A binder for this site on the mobile element protein of Citrobacter freundii faced a mixed chemical problem: a strand with backbone groups available for hydrogen bonding, nonpolar side chains around it, and loops bearing both kinds of charge. All structures and effects described here came from a predictive model and may not reflect real binding.

Target sequence: MISLPDSTEIYIGVEPIHMNKSFDGLAALVSDVIEQNPLSGKLFVFRNRRKDKLKIFYWDRNGFVIWYKRLDKGRFKFPKSDALSYSITQEDLKLLLDGINLDKLKRFPELYYQAAL

Starting minibinder: QVVEEEEEVTEEEVEKEFAEGESARVELFIRFANGKIRRLRFKPDDSFEDTRAVARRAFDRQMRREAAKAAQ

Backbone model:
Amino acid sequence: MISLPDSTEIYIGVEPIHMNKSFDGLAALVSDVIEQNPLSGKLFVFRNRRKDKLKIFYWDRNGFVIWYKRLDKGRFKFPKSDALSYSITQEDLKLLLDGINLDKLKRFPELYYQAAL
Amino acid sequence: QVVEEEEEVTEEEVEKEFAEGESARVELFIRFANGKIRRLRFKPDDSFEDTRAVARRAFDRQMRREAAKAAQ
Repeated sequence: MISLPDSTEIYIGVEPIHMNKSFDGLAALVSDVIEQNPLSGKLFVFRNRRKDKLKIFYWDRNGFVIWYKRLDKGRFKFPKSDALSYSITQEDLKLLLDGINLDKLKRFPELYYQAAL
Repeated sequence: QVVEEEEEVTEEEVEKEFAEGESARVELFIRFANGKIRRLRFKPDDSFEDTRAVARRAFDRQMRREAAKAAQ
């Protein structure tokens, strides 16, 4: 199988991170700040202060993976939250990675009615 | 989902890439259980799902190499 399982959980880390953090630094954030198991196979999504760099950190069977994307223009737009982390759907992740503002989507649900079915 | 570059890197090289990246791009960094780190570079348009599939194939290749080495 080469795609995400339907049940894969995805968490947004709300606070910006310093982008030089790598494997051990991200694992510590997952365990200490998000309070999740970094070995769970869940996806953990972080961005920098400027919102132009994003990392997805996860465990895949016997190794850690960092997926790293940099934008030339634009910003990654996370839904606003007072929490340290929150979950999103796989469909929402695809939209976030394209730079789409999910808060605007929730305000105008008729634009996405068919996608929710 | 064309891998433009694939290479083994050190932890210091990973940190340098994170600090000094200048153009839009998608990269994967895989740290295997044996501590080796591989970097794969992709075009900016490659989706997360496609690059994840490539990463899983790279992981499978590494596991086969380790198994073959242990059988010697």

The 72-residue binder paired its second strand with the target's strand and set its two helices against the neighboring surfaces. In each round, a script made one edit to the template, the best design up to that point.

## Round 1: F48V

F48V shortened Phe48 in the binder's second helix, which had rested against target Leu4, Leu43, Ile56, Tyr58, Trp67, Leu93 and Leu97. The variant was predicted to bind more weakly and was set aside. Valine reached only Trp67, and was probably too short to fill this hydrophobic pocket.

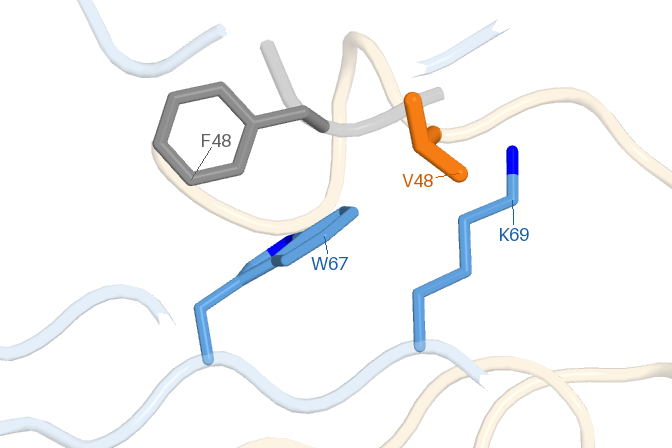
F48V beside target Trp67 and Lys69, with the old binder laid onto the new pose (old side chain gray, new orange, target residues blue). Dashes in these pictures mark polar contacts in a single prediction; the discussion ignores those that don't recur across predictions.

## Round 2: F48L

F48L replaced the same pocket-filling ring with leucine. This edit was predicted to weaken binding, so Phe48 stayed. Leucine retained target Ile56, Trp67 and Leu97 but missed the rest, suggesting that hydrophobicity alone was insufficient.

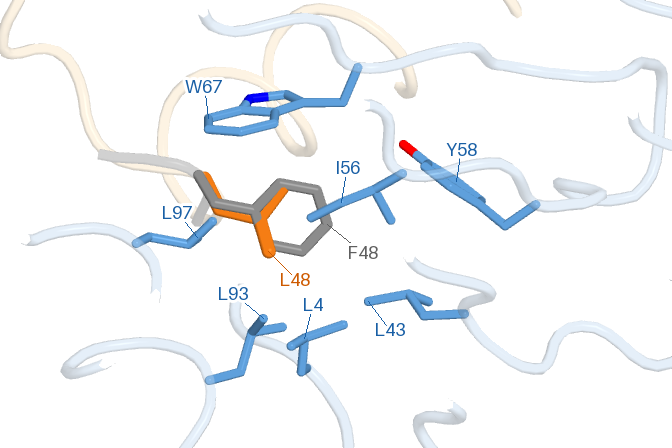
F48L among target Leu43, Ile56, Tyr58, Trp67, Leu93 and Leu97.

## Round 3: F59V

Farther along the second helix, F59V removed a ring that lay against target Asn62 and Gly63. The result was expected to be a stronger binder and became the template. Valine touched target Asp60, Arg61 and Asn62, and its compact shape may have fitted this polar loop more comfortably.

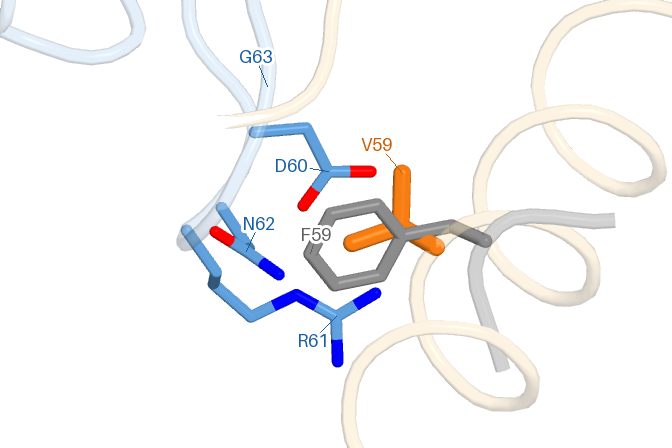
F59V at the target loop from Asp60 to Gly63.

## Round 4: R56S

R56S altered a second-helix arginine that formed a salt bridge with target Asp60 and a backbone hydrogen bond to the similarly charged target Arg61. Predicted binding was about the same, and the template stood. Serine kept the backbone bond and added a hydrogen bond to Arg61; relief of repulsion perhaps offset the lost bridge.

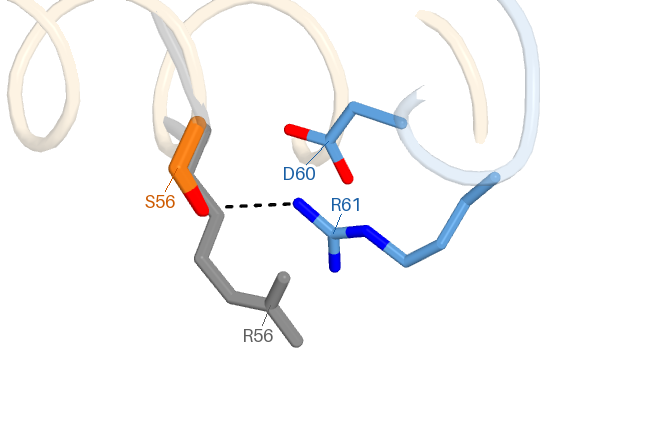
R56S with target Asp60 and Arg61.

## Round 5: E27R

E27R reversed the charge of a second-strand residue whose backbone paired with target Tyr68. The variant was expected to bind about as well and was not retained. Arginine preserved the pairing and leaned on Tyr68, a contact apparently worth little with this charged side chain.

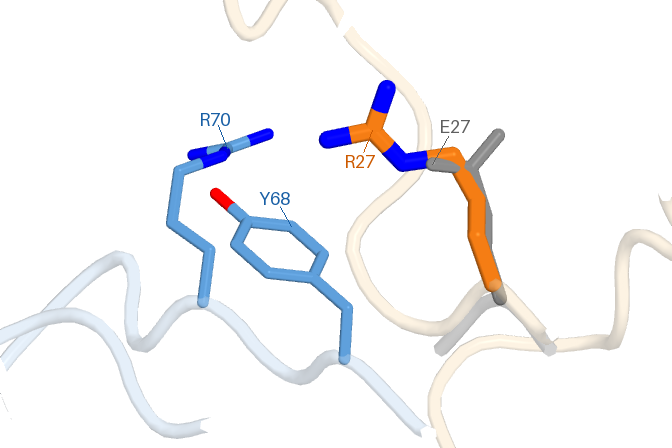
E27R near target Tyr68 and Arg70.

## Round 6: R25W

R25W replaced a binder loop arginine that paired backbones with target Arg70 and made a close salt bridge with target Asp72. Predicted affinity hardly moved, leaving the template unchanged. Tryptophan only grazed target Tyr68 and Arg70, implying that the arginine's contacts were dispensable.

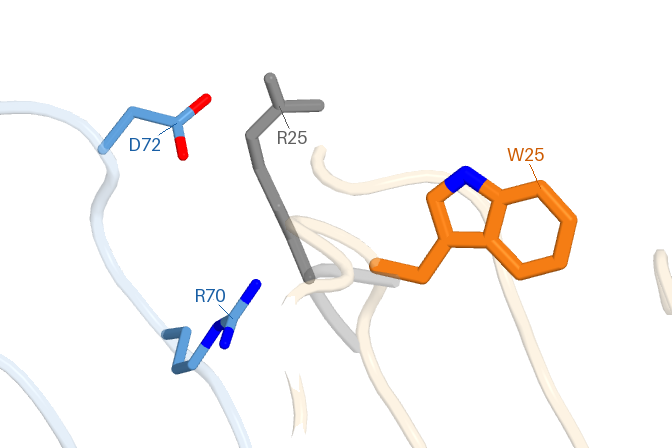
R25W near target Arg70 and Asp72.

## Round 7: A24Q

In the same loop, A24Q lengthened an alanine that had no consistent target partner. The edit was predicted to leave binding much as it was, and was dropped. Glutamine met target Leu71 while binder Arg25 lost its packing against target Asp72, possibly an even trade.

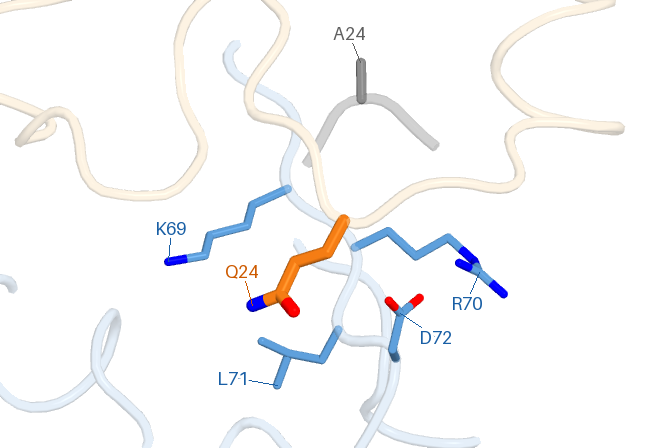
A24Q beside target Lys69 through Asp72, with the old binder laid onto the new pose.

## Round 8: R25Y

R25Y returned to the arginine that engaged target Arg70 and Asp72. With no appreciable change in predicted binding, the template was kept. Tyrosine merely brushed target Tyr68, Lys69 and Arg70, again suggesting a tolerant position.

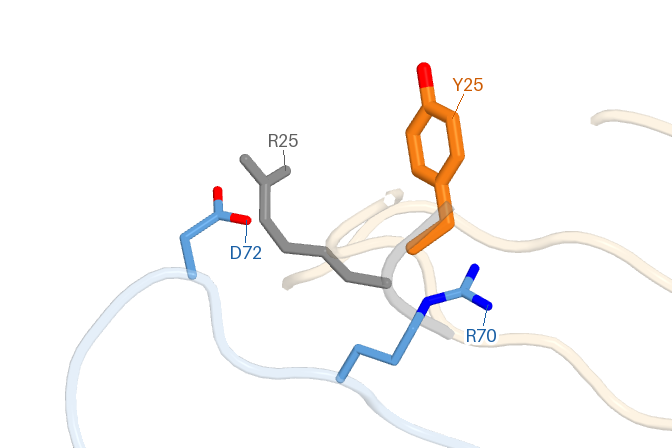
R25Y near target Arg70 and Asp72.

## Round 9: F48M

F48M substituted a flexible chain for the ring seated among target Leu43, Ile56, Tyr58, Trp67, Leu93 and Leu97. The variant was expected to be a comparable binder, and Phe48 remained. Methionine touched Ile56, Trp67 and Leu97, just as leucine had, so these contacts did not explain their different outcomes. Its longer, unbranched chain may have adapted better to the pocket.

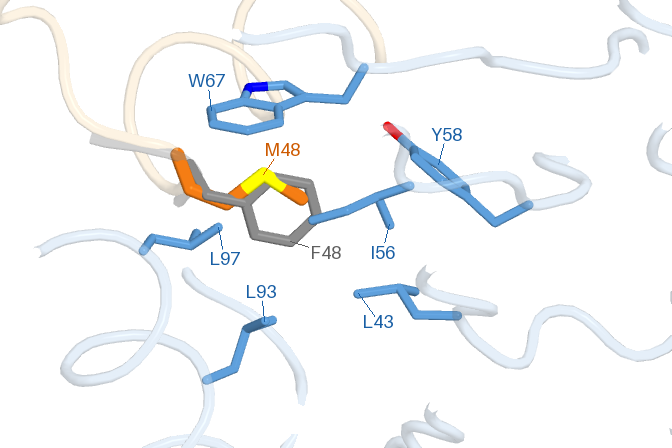
F48M among target Leu43, Ile56, Tyr58, Trp67, Leu93 and Leu97.

## Round 10: E27L

E27L removed the charge from the strand residue paired with target Tyr68. This design was predicted to bind more tightly and was carried forward. Leucine maintained the backbone pairing and settled against Tyr68. Since arginine had also reached that tyrosine without benefit, the gain plausibly depended on a fully nonpolar partner.

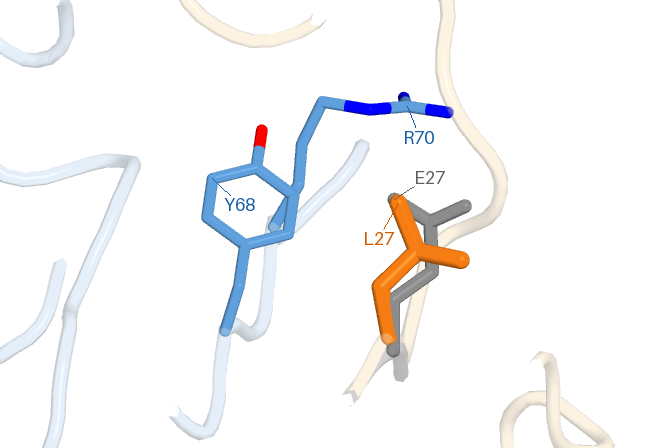
E27L near target Tyr68 and Arg70.

## Round 11: D60H

D60H changed the binder's own Asp60, a second-helix residue bridged to target Arg61. Expected affinity stayed roughly level, and the edit was not adopted. Histidine made only glancing contact with Arg61, so the salt bridge seemed to contribute little.

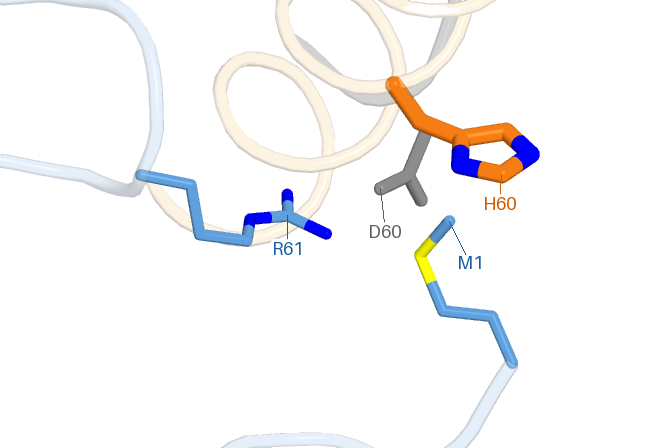
D60H with target Met1 and Arg61.

## Round 12: F18Q

In the binder's first helix, F18Q replaced a ring lying against target Lys55, Ile66 and Tyr68. The variant was expected to be a weaker binder and was discarded. Glutamine touched and hydrogen-bonded to Lys55, which apparently could not compensate for lost packing against Ile66 and Tyr68.

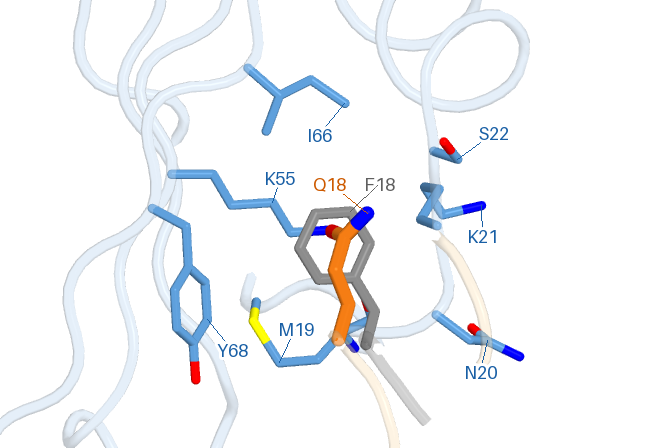
F18Q with target Met19 through Ser22, Lys55, Ile66 and Tyr68.

## Round 13: F32R

F32R put a charge in the second strand, where phenylalanine had only skimmed target Asn62 and Gly63. It was predicted to weaken binding and was rejected. Arginine was equally peripheral, so local contacts did not explain the result. Elsewhere, binder Arg25 lost its hold on target Arg70 and Asp72 while binder Phe18 gained contacts, hinting that Phe32 had supported the binder's shape.

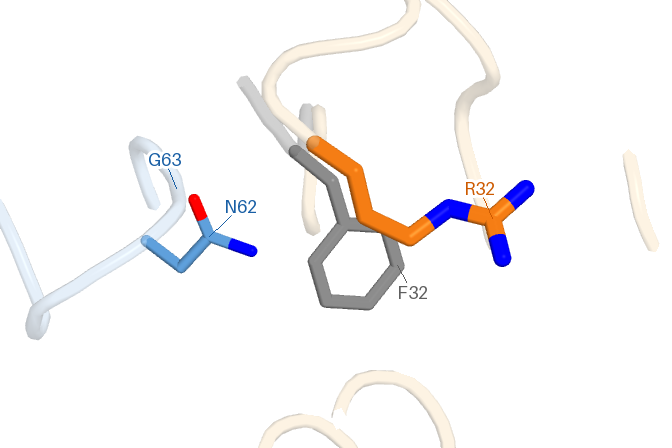
F32R near target Asn62 and Gly63.

## Round 14: F18H

F18H placed a smaller, polar ring where phenylalanine met target Lys55, Ile66 and Tyr68. Predicted to bind more weakly, it did not displace the template. Histidine touched target Asn20, Lys55 and Ile66 and hydrogen-bonded to Lys55, but lost Tyr68. As with glutamine, polar bonding seemed a poor substitute for broad nonpolar contact.

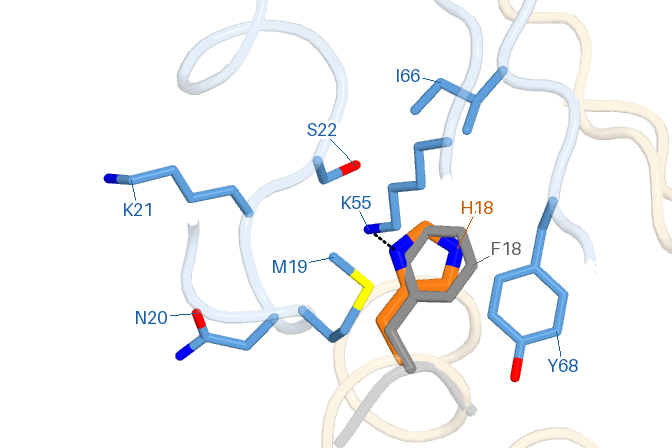
F18H with target Met19 through Ser22, Lys55, Ile66 and Tyr68.

## Round 15: D46A

D46A trimmed an aspartate in the loop before the second helix, where it had no lasting contact with the target. The edit was predicted to strengthen binding and entered the template. Alanine also lacked a target partner, although binder Phe18 now packed against target Ser22, and binder Thr51 against target Trp67. The effect was presumably indirect, and the contacts left its cause uncertain.

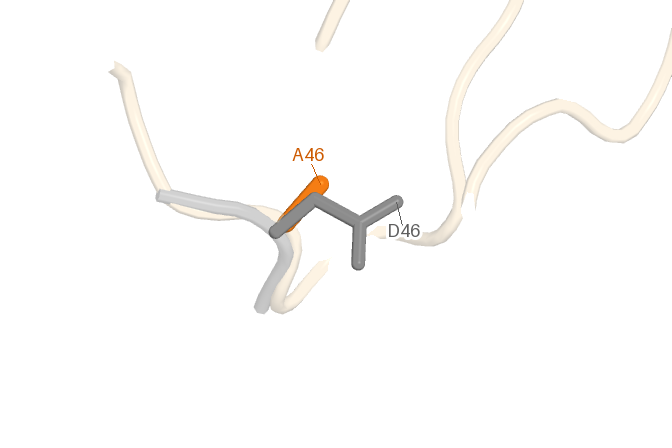
D46A, with no target residue close enough to be drawn.

## Round 16: F18Q

F18Q was applied to the updated template, in which Phe18 touched target Asn20, Ser22, Lys55, Ile66 and Tyr68. Weaker binding was again predicted, and phenylalanine stayed. Glutamine packed and hydrogen-bonded at Lys55 and made a backbone hydrogen bond to Tyr68, but probably could not replace the ring's nonpolar surface.

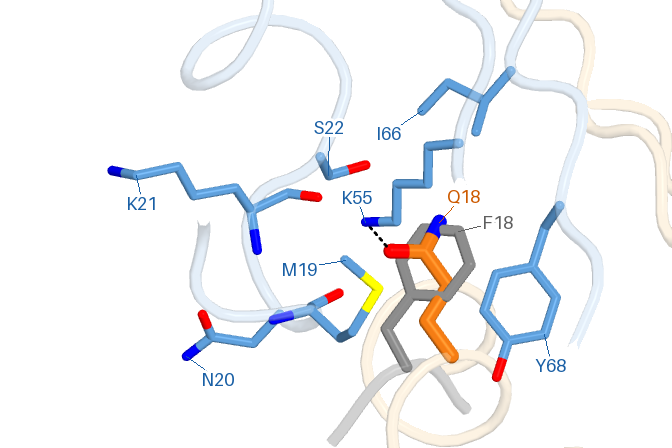
F18Q with target Met19 through Ser22, Lys55, Ile66 and Tyr68.

## The resulting design

The best design in the series carried E27L+D46A+F59V and was predicted to bind far more tightly than the start, with a confidently modelled interface.

Final sequence: QVVEEEEEVTEEEVEKEFAEGESARVLLFIRFANGKIRRLRFKPDASFEDTRAVARRAVDRQMRREAAKAAQ

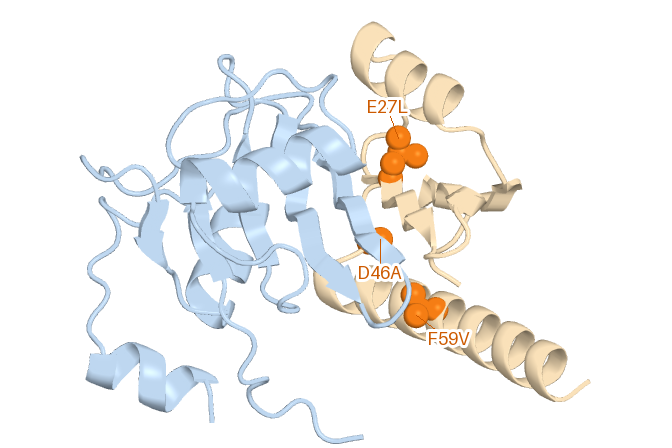
The whole final complex, with the target pale blue, the binder pale orange and side chains that differ from the start as orange spheres.

The predictions favored a binder whose backbone paired with target Asn62, Phe64, Ile66, Tyr68 and Arg70, with nonpolar side chains fitted around that seam. Binder Phe18 covered target Lys55, Ile66 and Tyr68, while binder Phe48 occupied the pocket around target Trp67, where methionine was the only tested replacement to hold level. Binder Val26, Leu28, Phe29, Arg31 and Ile37 added packing but were never varied.

Elsewhere on the binder, the predictions favored leucine at 27 against target Tyr68, compact valine at 59 against the target's polar loop, and alanine at 46, outside the interface. The substitutions tried at 24, 25, 56 and 60 mattered little, even when salt bridges were lost. The changes to avoid, by these predictions, were polar residues at 18, smaller branched residues at 48, and arginine in place of the ring at 32.